# Fitting a minibinder to the S23 ribosomal protein

This site on the S23 ribosomal protein from Bacteroidota posed a problem of mixed chemistry: a binder had to cover nonpolar side chains on the target's helices while accommodating the aspartates and lysines around them. The starting design, a 74-residue minibinder, approached it with two helices and a long N-terminal loop. All structures and outcomes here were computed, so experiments might show something different.

Target sequence: MDFVTEIYLLTNDYPKEEMFGLISQTRRAATSIPFNIAEGSAKSSDKDFARFLEMAIGSSMELETALIVAFNLKYIDLQKLAEKQSKITELQKMIYKFKTNLN

Starting binder: MDERLEFLDDPDWVGENLYFARLMRVALEAREARADGDEERAERYRAILRRLIAGRDGGEEAYREAEDMIDDRD

Here is the predicted structure of the unmutated complex.
């Protein structure tokens, strides 16, 4: 869980008043990605698996949105945002390619 | 025919996302084991998947166990 750990460490630096707001939302989006992949792998059909992979992609988009909000609020700088966006883009490509190969 | 999923083994493709590549590889192995009717192997892979998601230092050990199972299959 290297990327998810990075998000937890990153959000540790946010103001504490965000604990039940942006911090919680960001961490939930980040953990939902591997949870959806695992849940999908337990499904009996490729259609159901693909559905959960779509949900993982959606969670990654939610995570990116939360990071953009953090940047706009000046909780993280542009370098941090760009780093996470690059990793999210690569993750989305991997999940999408995995999903399309399920046939 | 897993050639369509060979990108999960390509270090240039997975780059900074090795953790997720490993996660998806184990998920694939669990699905293939169930498709083969080997529910015991499928459950072992799913248990490894849960350990990878837990995010502790056991993630490296968990994946090494999956590698051993994959090697034994061949």
């Amino acid at each position: 869980m290297d990327f998810v750990t990075e998000i937890y460490l990153l959000t540790n630096d946010y103001p504490k008043e965000e604990m039940f707001g942006l911090i919680s939302q960001t961490r939930r989006a980040a953990t939902s990605i591997p949870f959806n992949i695992a849940e999908g792998s337990a499904k009996s059909s490729d259609k159901d698996f693909a559905r959960f992979l779509e949900m993982a992609i959606g969670s990654s988009m939610e995570l990116e949105t939360a990071l953009i909000v953090a940047f706009n609020l000046k909780y993280i700088d542009l370098q941090k945002l760009a780093e996470k966006q690059s990793k999210i883009t690569e993750l989305q490509k991997m999940i999408y390619k995995f999903k399309t190969n399920l046939n | 025919m897993d050639e369509r999923l060979e990108f999960l083994d390509d270090p240039d493709w997975v780059g900074e996302n090795l953790y997720f590549a490993r996660l998806m590889r184990v998920a694939l192995e669990a699905r293939e084991a169930r498709a083969d009717g080997d529910e015991e192997r499928a459950e072992r892979y799913r248990a490894i998947l849960r350990r990878l998601i837990a995010g502790r230092d056991g993630g490296e050990e968990a994946y090494r166990e999956a590698e051993d199972m994959i090697d034994d299959r061949d």

Each step applied its swaps to the best design so far, called the reference, and was judged against it.

## Step 1

Y19M + L23F was disfavored by the calculation. In the binder's first helix, Tyr19 had rested against target Asp2, and Leu23 against target Pro34 and Ile37. The variant could not be placed reliably, leaving no new contacts to explain the result.

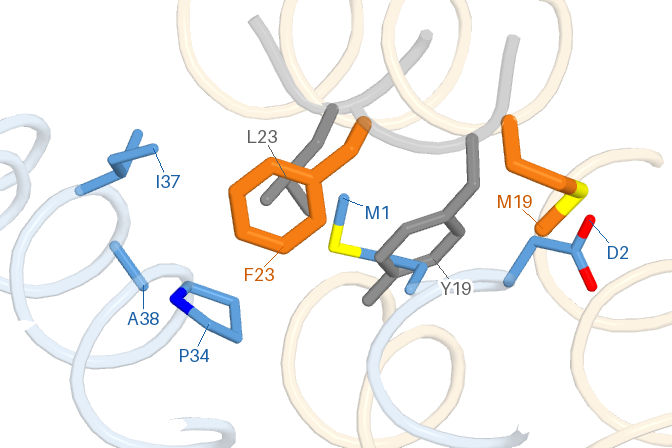
Y19M and L23F near target Asp2, Pro34 and Ile37, with old side chains gray, new ones orange and target residues blue. The close-ups each come from a single predicted structure, whose polar contacts are dashed; a bond that most other predictions lack is treated as absent in the text.

## Step 2

F7D + V14L was predicted to be tolerated, without gain, and the reference stayed. Binder loop residue Phe7 had covered target Lys97 and Phe98; aspartate gave up Phe98 but formed a salt bridge with Lys97, perhaps an even trade. Binder Val14 had only grazed target Met94, and leucine found no lasting partner.

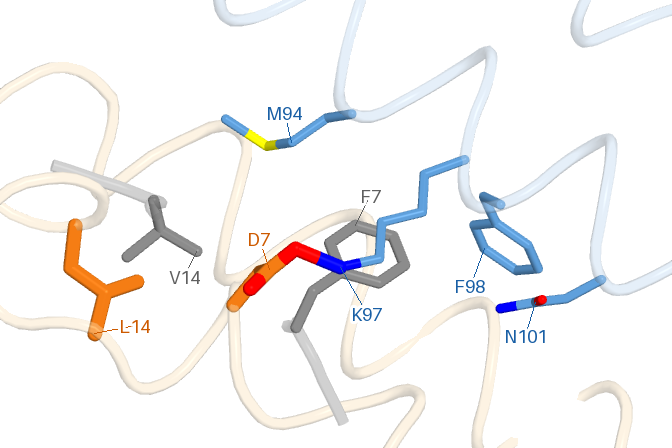
F7D and V14L beside target Met94, Lys97 and Phe98.

## Step 3

The calculation disfavored Y19W + R31E, which yielded no dependable complex. Arg31, in the binder's first helix, had formed a salt bridge with target Asp46, so glutamate may have turned attraction into repulsion. The bulkier tryptophan near target Asp2 could also have contributed.

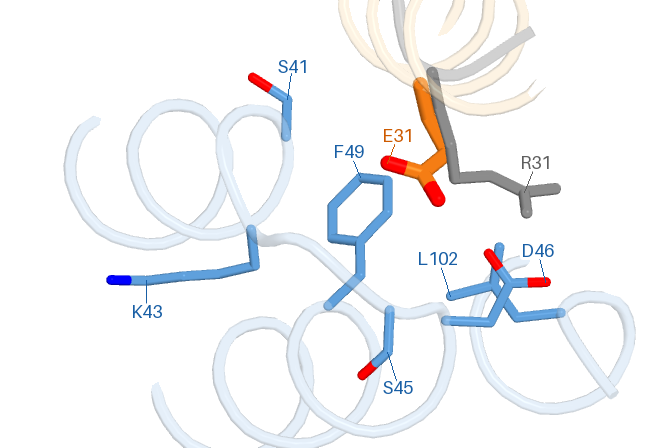
R31E with target Asp46, Phe49 and Leu102.

## Step 4

L5F + I53V was strongly favored by the calculation and became the reference. In the binder loop, Phe5 kept leucine's contacts with target Phe98 and Asn101 and also reached Leu102, plausibly burying more nonpolar surface. In the second helix, the shorter Val53 retained target Phe35 but left Pro34. Binder Arg31 also gained hydrogen bonds to the target backbone at Ser41 and Lys43. Neither swap could be credited alone.

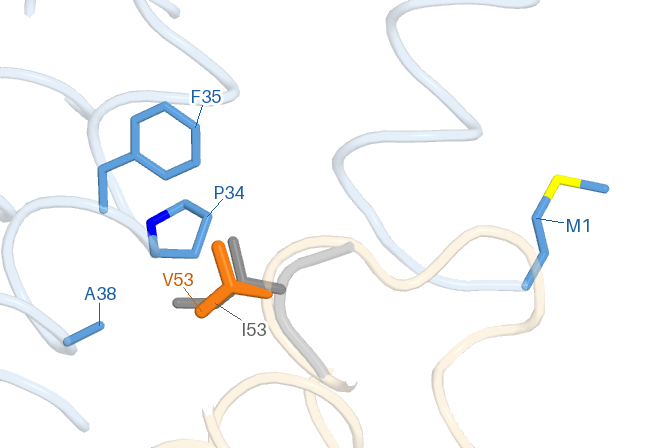
I53V beside target Pro34 and Phe35.

## Step 5

N17F + A21L was predicted to be very damaging. Binder loop residue Asn17 had hydrogen-bonded to the backbone of target Lys87 and touched Leu91. Phenylalanine lay against target Lys87, Glu90 and Met94 but could not supply that bond, a possible cause of the decline. Binder position 21 met target Met94 with either side chain.

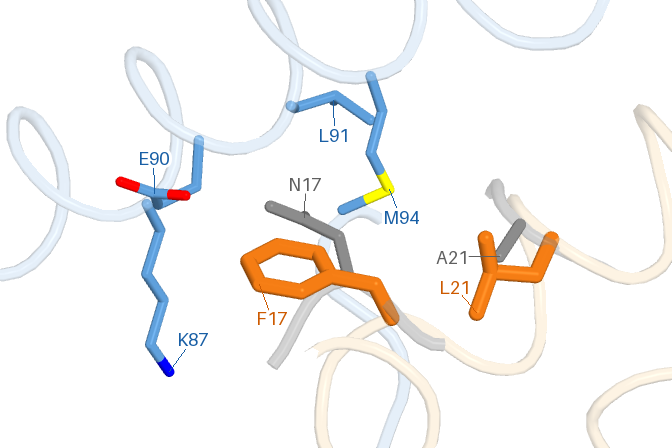
N17F and A21L near target Lys87, Glu90, Leu91 and Met94.

## Step 6

Y19W + A27Q was heavily disfavored by the calculation. Binder Tyr19 had contacted target Asp2 and Pro34, while Ala27, further along the same helix, had skimmed target Ser41. Both replacements were larger, but without a reliable model of the complex, crowding remained a guess.

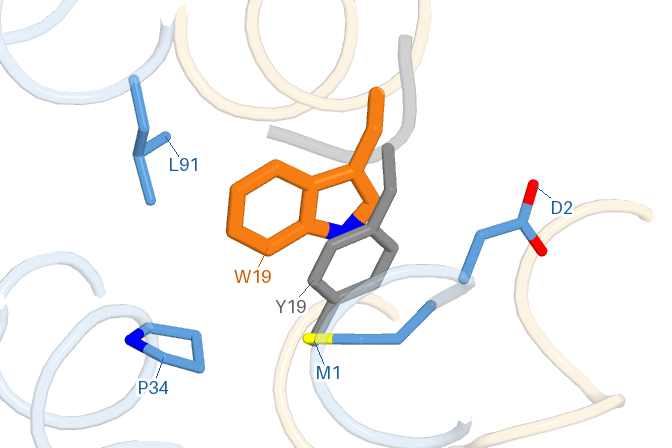
Y19W near target Asp2 and Pro34.

## Step 7

W13F + A35R was predicted to be advantageous and was carried forward. In the binder loop, the smaller ring of Phe13 kept target Met94 and Lys97 while releasing Lys93. Binder Arg35 just reached target Asp46, where alanine had made no steady contact. Charge attraction may have helped, although these modest changes did not clearly explain the gain.

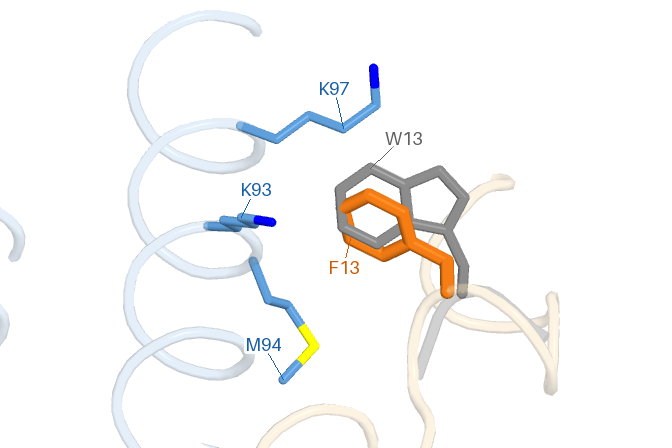
W13F against target Lys93, Met94 and Lys97.

## Step 8

The calculation strongly disfavored N17A + R35V. Binder Ala17 lost the hydrogen bond to target Lys87 and only brushed that helix, while binder Val35 offered no charge for target Asp46. Binder Phe5 also slipped off target Leu102. Removing either polar side chain could have been responsible.

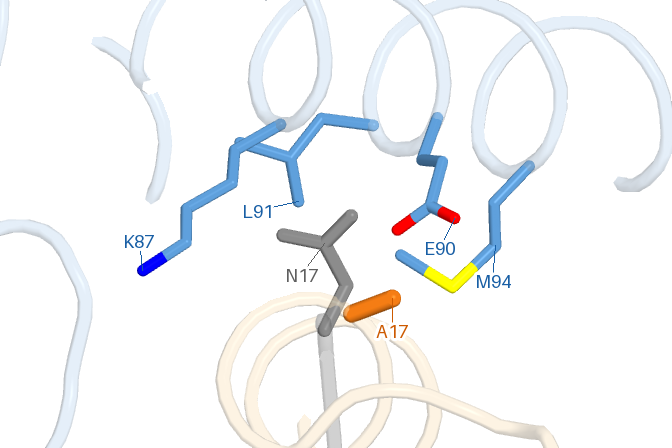
N17A near target Lys87, Glu90 and Leu91.

## Step 9

L23K + L49Y was predicted to be severely damaging. Binder Lys23 formed a salt bridge with target Asp2, abandoning Pro34 and Ile37. From the second helix, Tyr49 spread beyond leucine's contact with target Ala38 onto those vacated residues and hydrogen-bonded to the Pro34 backbone. Binder Phe20 lost target Phe3, suggesting that the new polar contacts did not repay disturbed nonpolar packing.

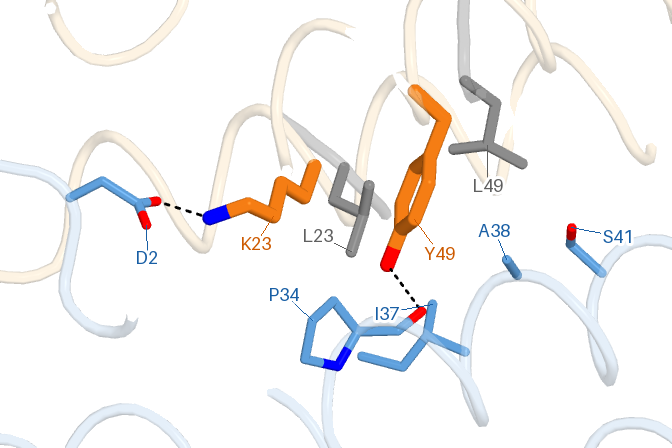
L23K and L49Y around target Asp2, Pro34, Ile37 and Ala38.

## Step 10

F5L + Y19F was sharply disfavored by the calculation. Back as leucine, binder position 5 no longer reached target Leu102, and binder Arg31 lost its bonds to target Ser41 and Lys43, undoing gains from step 4. Binder Phe19 still touched target Asp2. This pointed toward the ring at position 5, though the missing tyrosine hydroxyl could also have mattered.

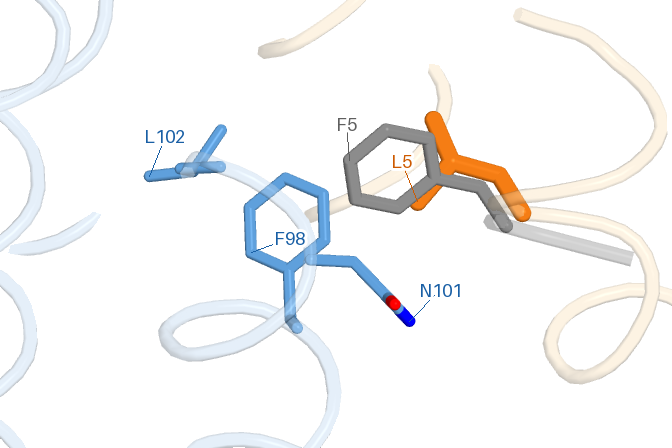
F5L beside target Phe98, Asn101 and Leu102.

## Step 11

The calculation favored Y19D + M24L, making it the new reference. Where tyrosine had leaned on target Asp2, binder Asp19 touched target Met1 and hydrogen-bonded to the backbone of Asp2 and Phe3. A carboxylate suits the free amide groups at the start of a helix, which may have outweighed the nearby negative charge. Binder Leu24 kept methionine's contacts with target Ile37, Met94 and Phe98 but lost Ile95; its share of the gain was unresolved.

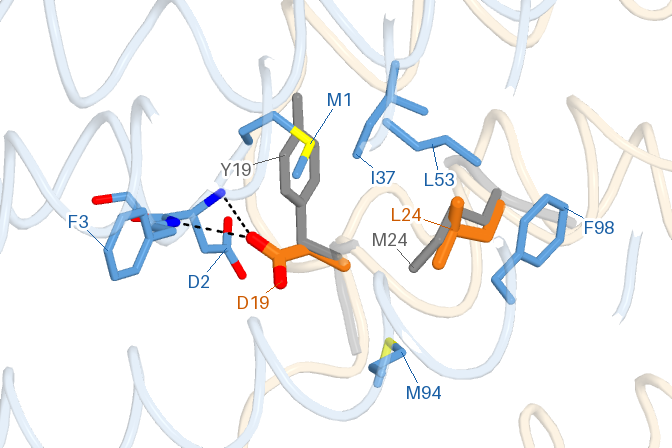
Y19D and M24L with target Met1, Asp2, Phe3, Ile37, Met94 and Phe98.

## Step 12

E16W + F20Y was predicted to be highly damaging. Binder loop position 16 touched target Lys87 before and after. Binder Phe20 had sat among target Met1, Phe3, Ile33, Pro34, Ile37 and Leu91; tyrosine lost Phe3, and binder Asp19 lost its bond to that same residue. A hydroxyl probably suited this nonpolar pocket poorly, although the tryptophan may have shared the blame.

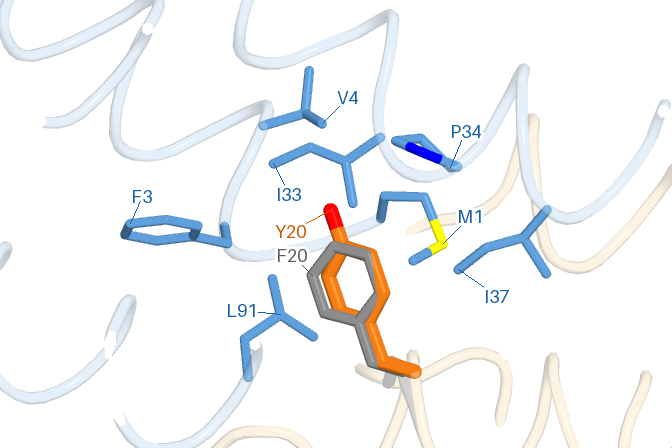
F20Y among target Phe3, Ile33, Pro34, Ile37 and Leu91.

## Step 13

D19V + A54V was disfavored by the calculation. Binder Val19 touched target Asp2 but could not reproduce aspartate's hydrogen bonds, and binder position 54 lost its faint contact with target Met1. Binder Phe20 and Leu23 also parted from Met1, consistent with a looser modelled hold on the target's N-terminus.

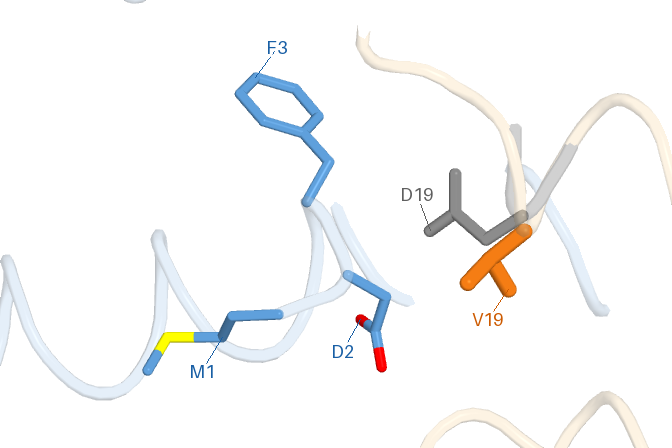
D19V beside target Met1, Asp2 and Phe3.

## Step 14

R4Q + L23M came out about neutral in the calculation and was not kept. Binder Gln4 preserved the loop's hydrogen bonds with target Asn101, suggesting that arginine's charge was dispensable. Binder Met23, nonpolar like leucine, still covered target Met1, Pro34 and Ile37. Binder Arg31 lost its bonds to target Ser41 and Lys43 and met Leu102, with no evident net cost.

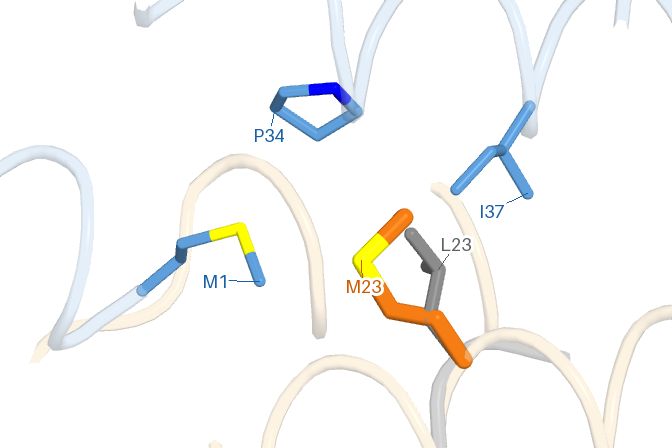
L23M against target Met1, Pro34 and Ile37.

## Step 15

F7N + N17S was predicted to be very damaging. These loop swaps removed the ring over target Lys97 and Phe98 and shortened the side chain that had bonded to target Lys87. Either might have mattered, but no trustworthy arrangement emerged to show how.

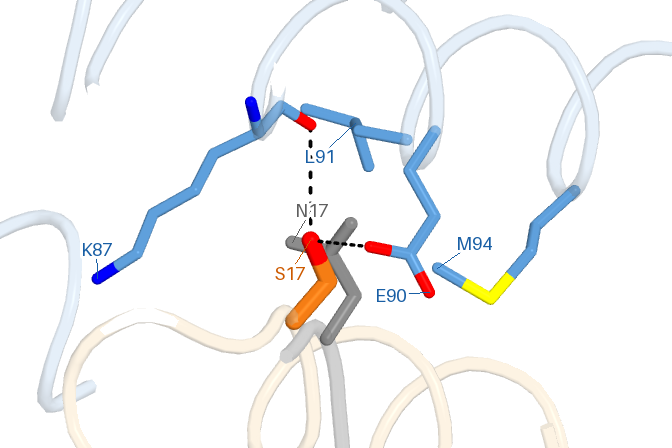
N17S near target Lys87 and Leu91.

## Step 16

The calculation heavily disfavored N17E + V53D. Binder Glu17 lacked asparagine's bond to the backbone of target Lys87 and brought a like charge close to Glu90. Binder Asp53 set a carboxylate against target Phe35 and lost valine's main-chain bond with target Met1. Both acids appeared poorly matched to their surroundings.

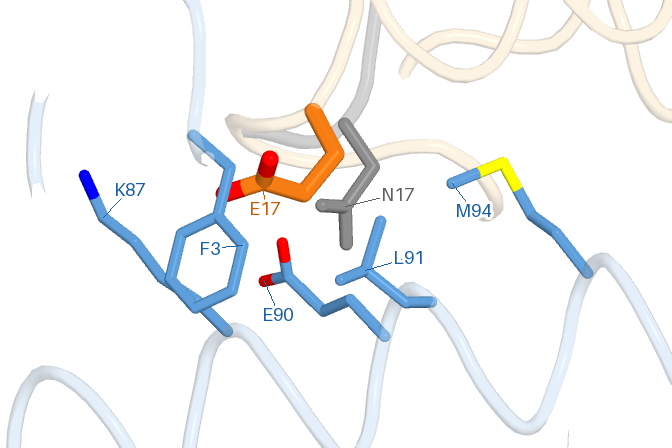
N17E beside target Lys87, Glu90, Leu91 and Met94.

## Step 17

E16I + L52Q was predicted to be damaging. Binder Ile16 still touched target Lys87 but no longer complemented its charge. In the second helix, Leu52 had shared a main-chain hydrogen bond with target Met1, which glutamine scarcely reached. Either loss could have contributed.

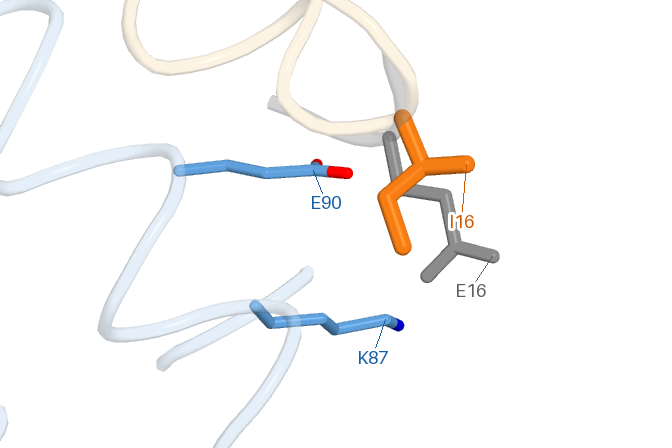
E16I near target Lys87 and Glu90.

## The resulting design

The best design overall came from step 11. It carried L5F + W13F + Y19D + M24L + A35R + I53V, and the calculation strongly favored it over the start.

Final binder: MDERFEFLDDPDFVGENLDFARLLRVALEAREARRDGDEERAERYRAILRRLVAGRDGGEEAYREAEDMIDDRD

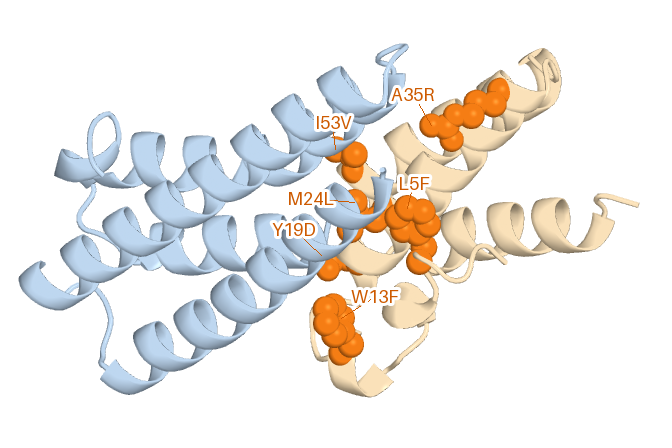
The whole final complex, with the target pale blue, the binder pale orange and side chains changed from the start as orange spheres.

## What this target wanted

Because swaps came in pairs, preferences at single positions remained inferences. The predictions favored a nonpolar center, with binder Phe20 in the pocket around target Phe3 and Ile37, leucine or methionine at position 23, and leucine at 24. In the binder loop, they favored phenylalanine at 5, reaching target Leu102, and at 13, over target Met94. Binder Leu49 and Val53 supplied aliphatic cover for target Ala38 and Phe35.

Around that center, the predictions favored polar side chains that met the target's backbone: binder Asn17 at target Lys87, binder Asp19 at the target's N-terminus, and binder Arg31, which also joined Arg35 in pairing with target Asp46. Every variant that replaced Asn17 fared much worse. Other binder changes to avoid, judging from the disfavored pairs, were a hydroxyl on the ring at 20, lysine or phenylalanine at 23, and an acid at 31 or 53.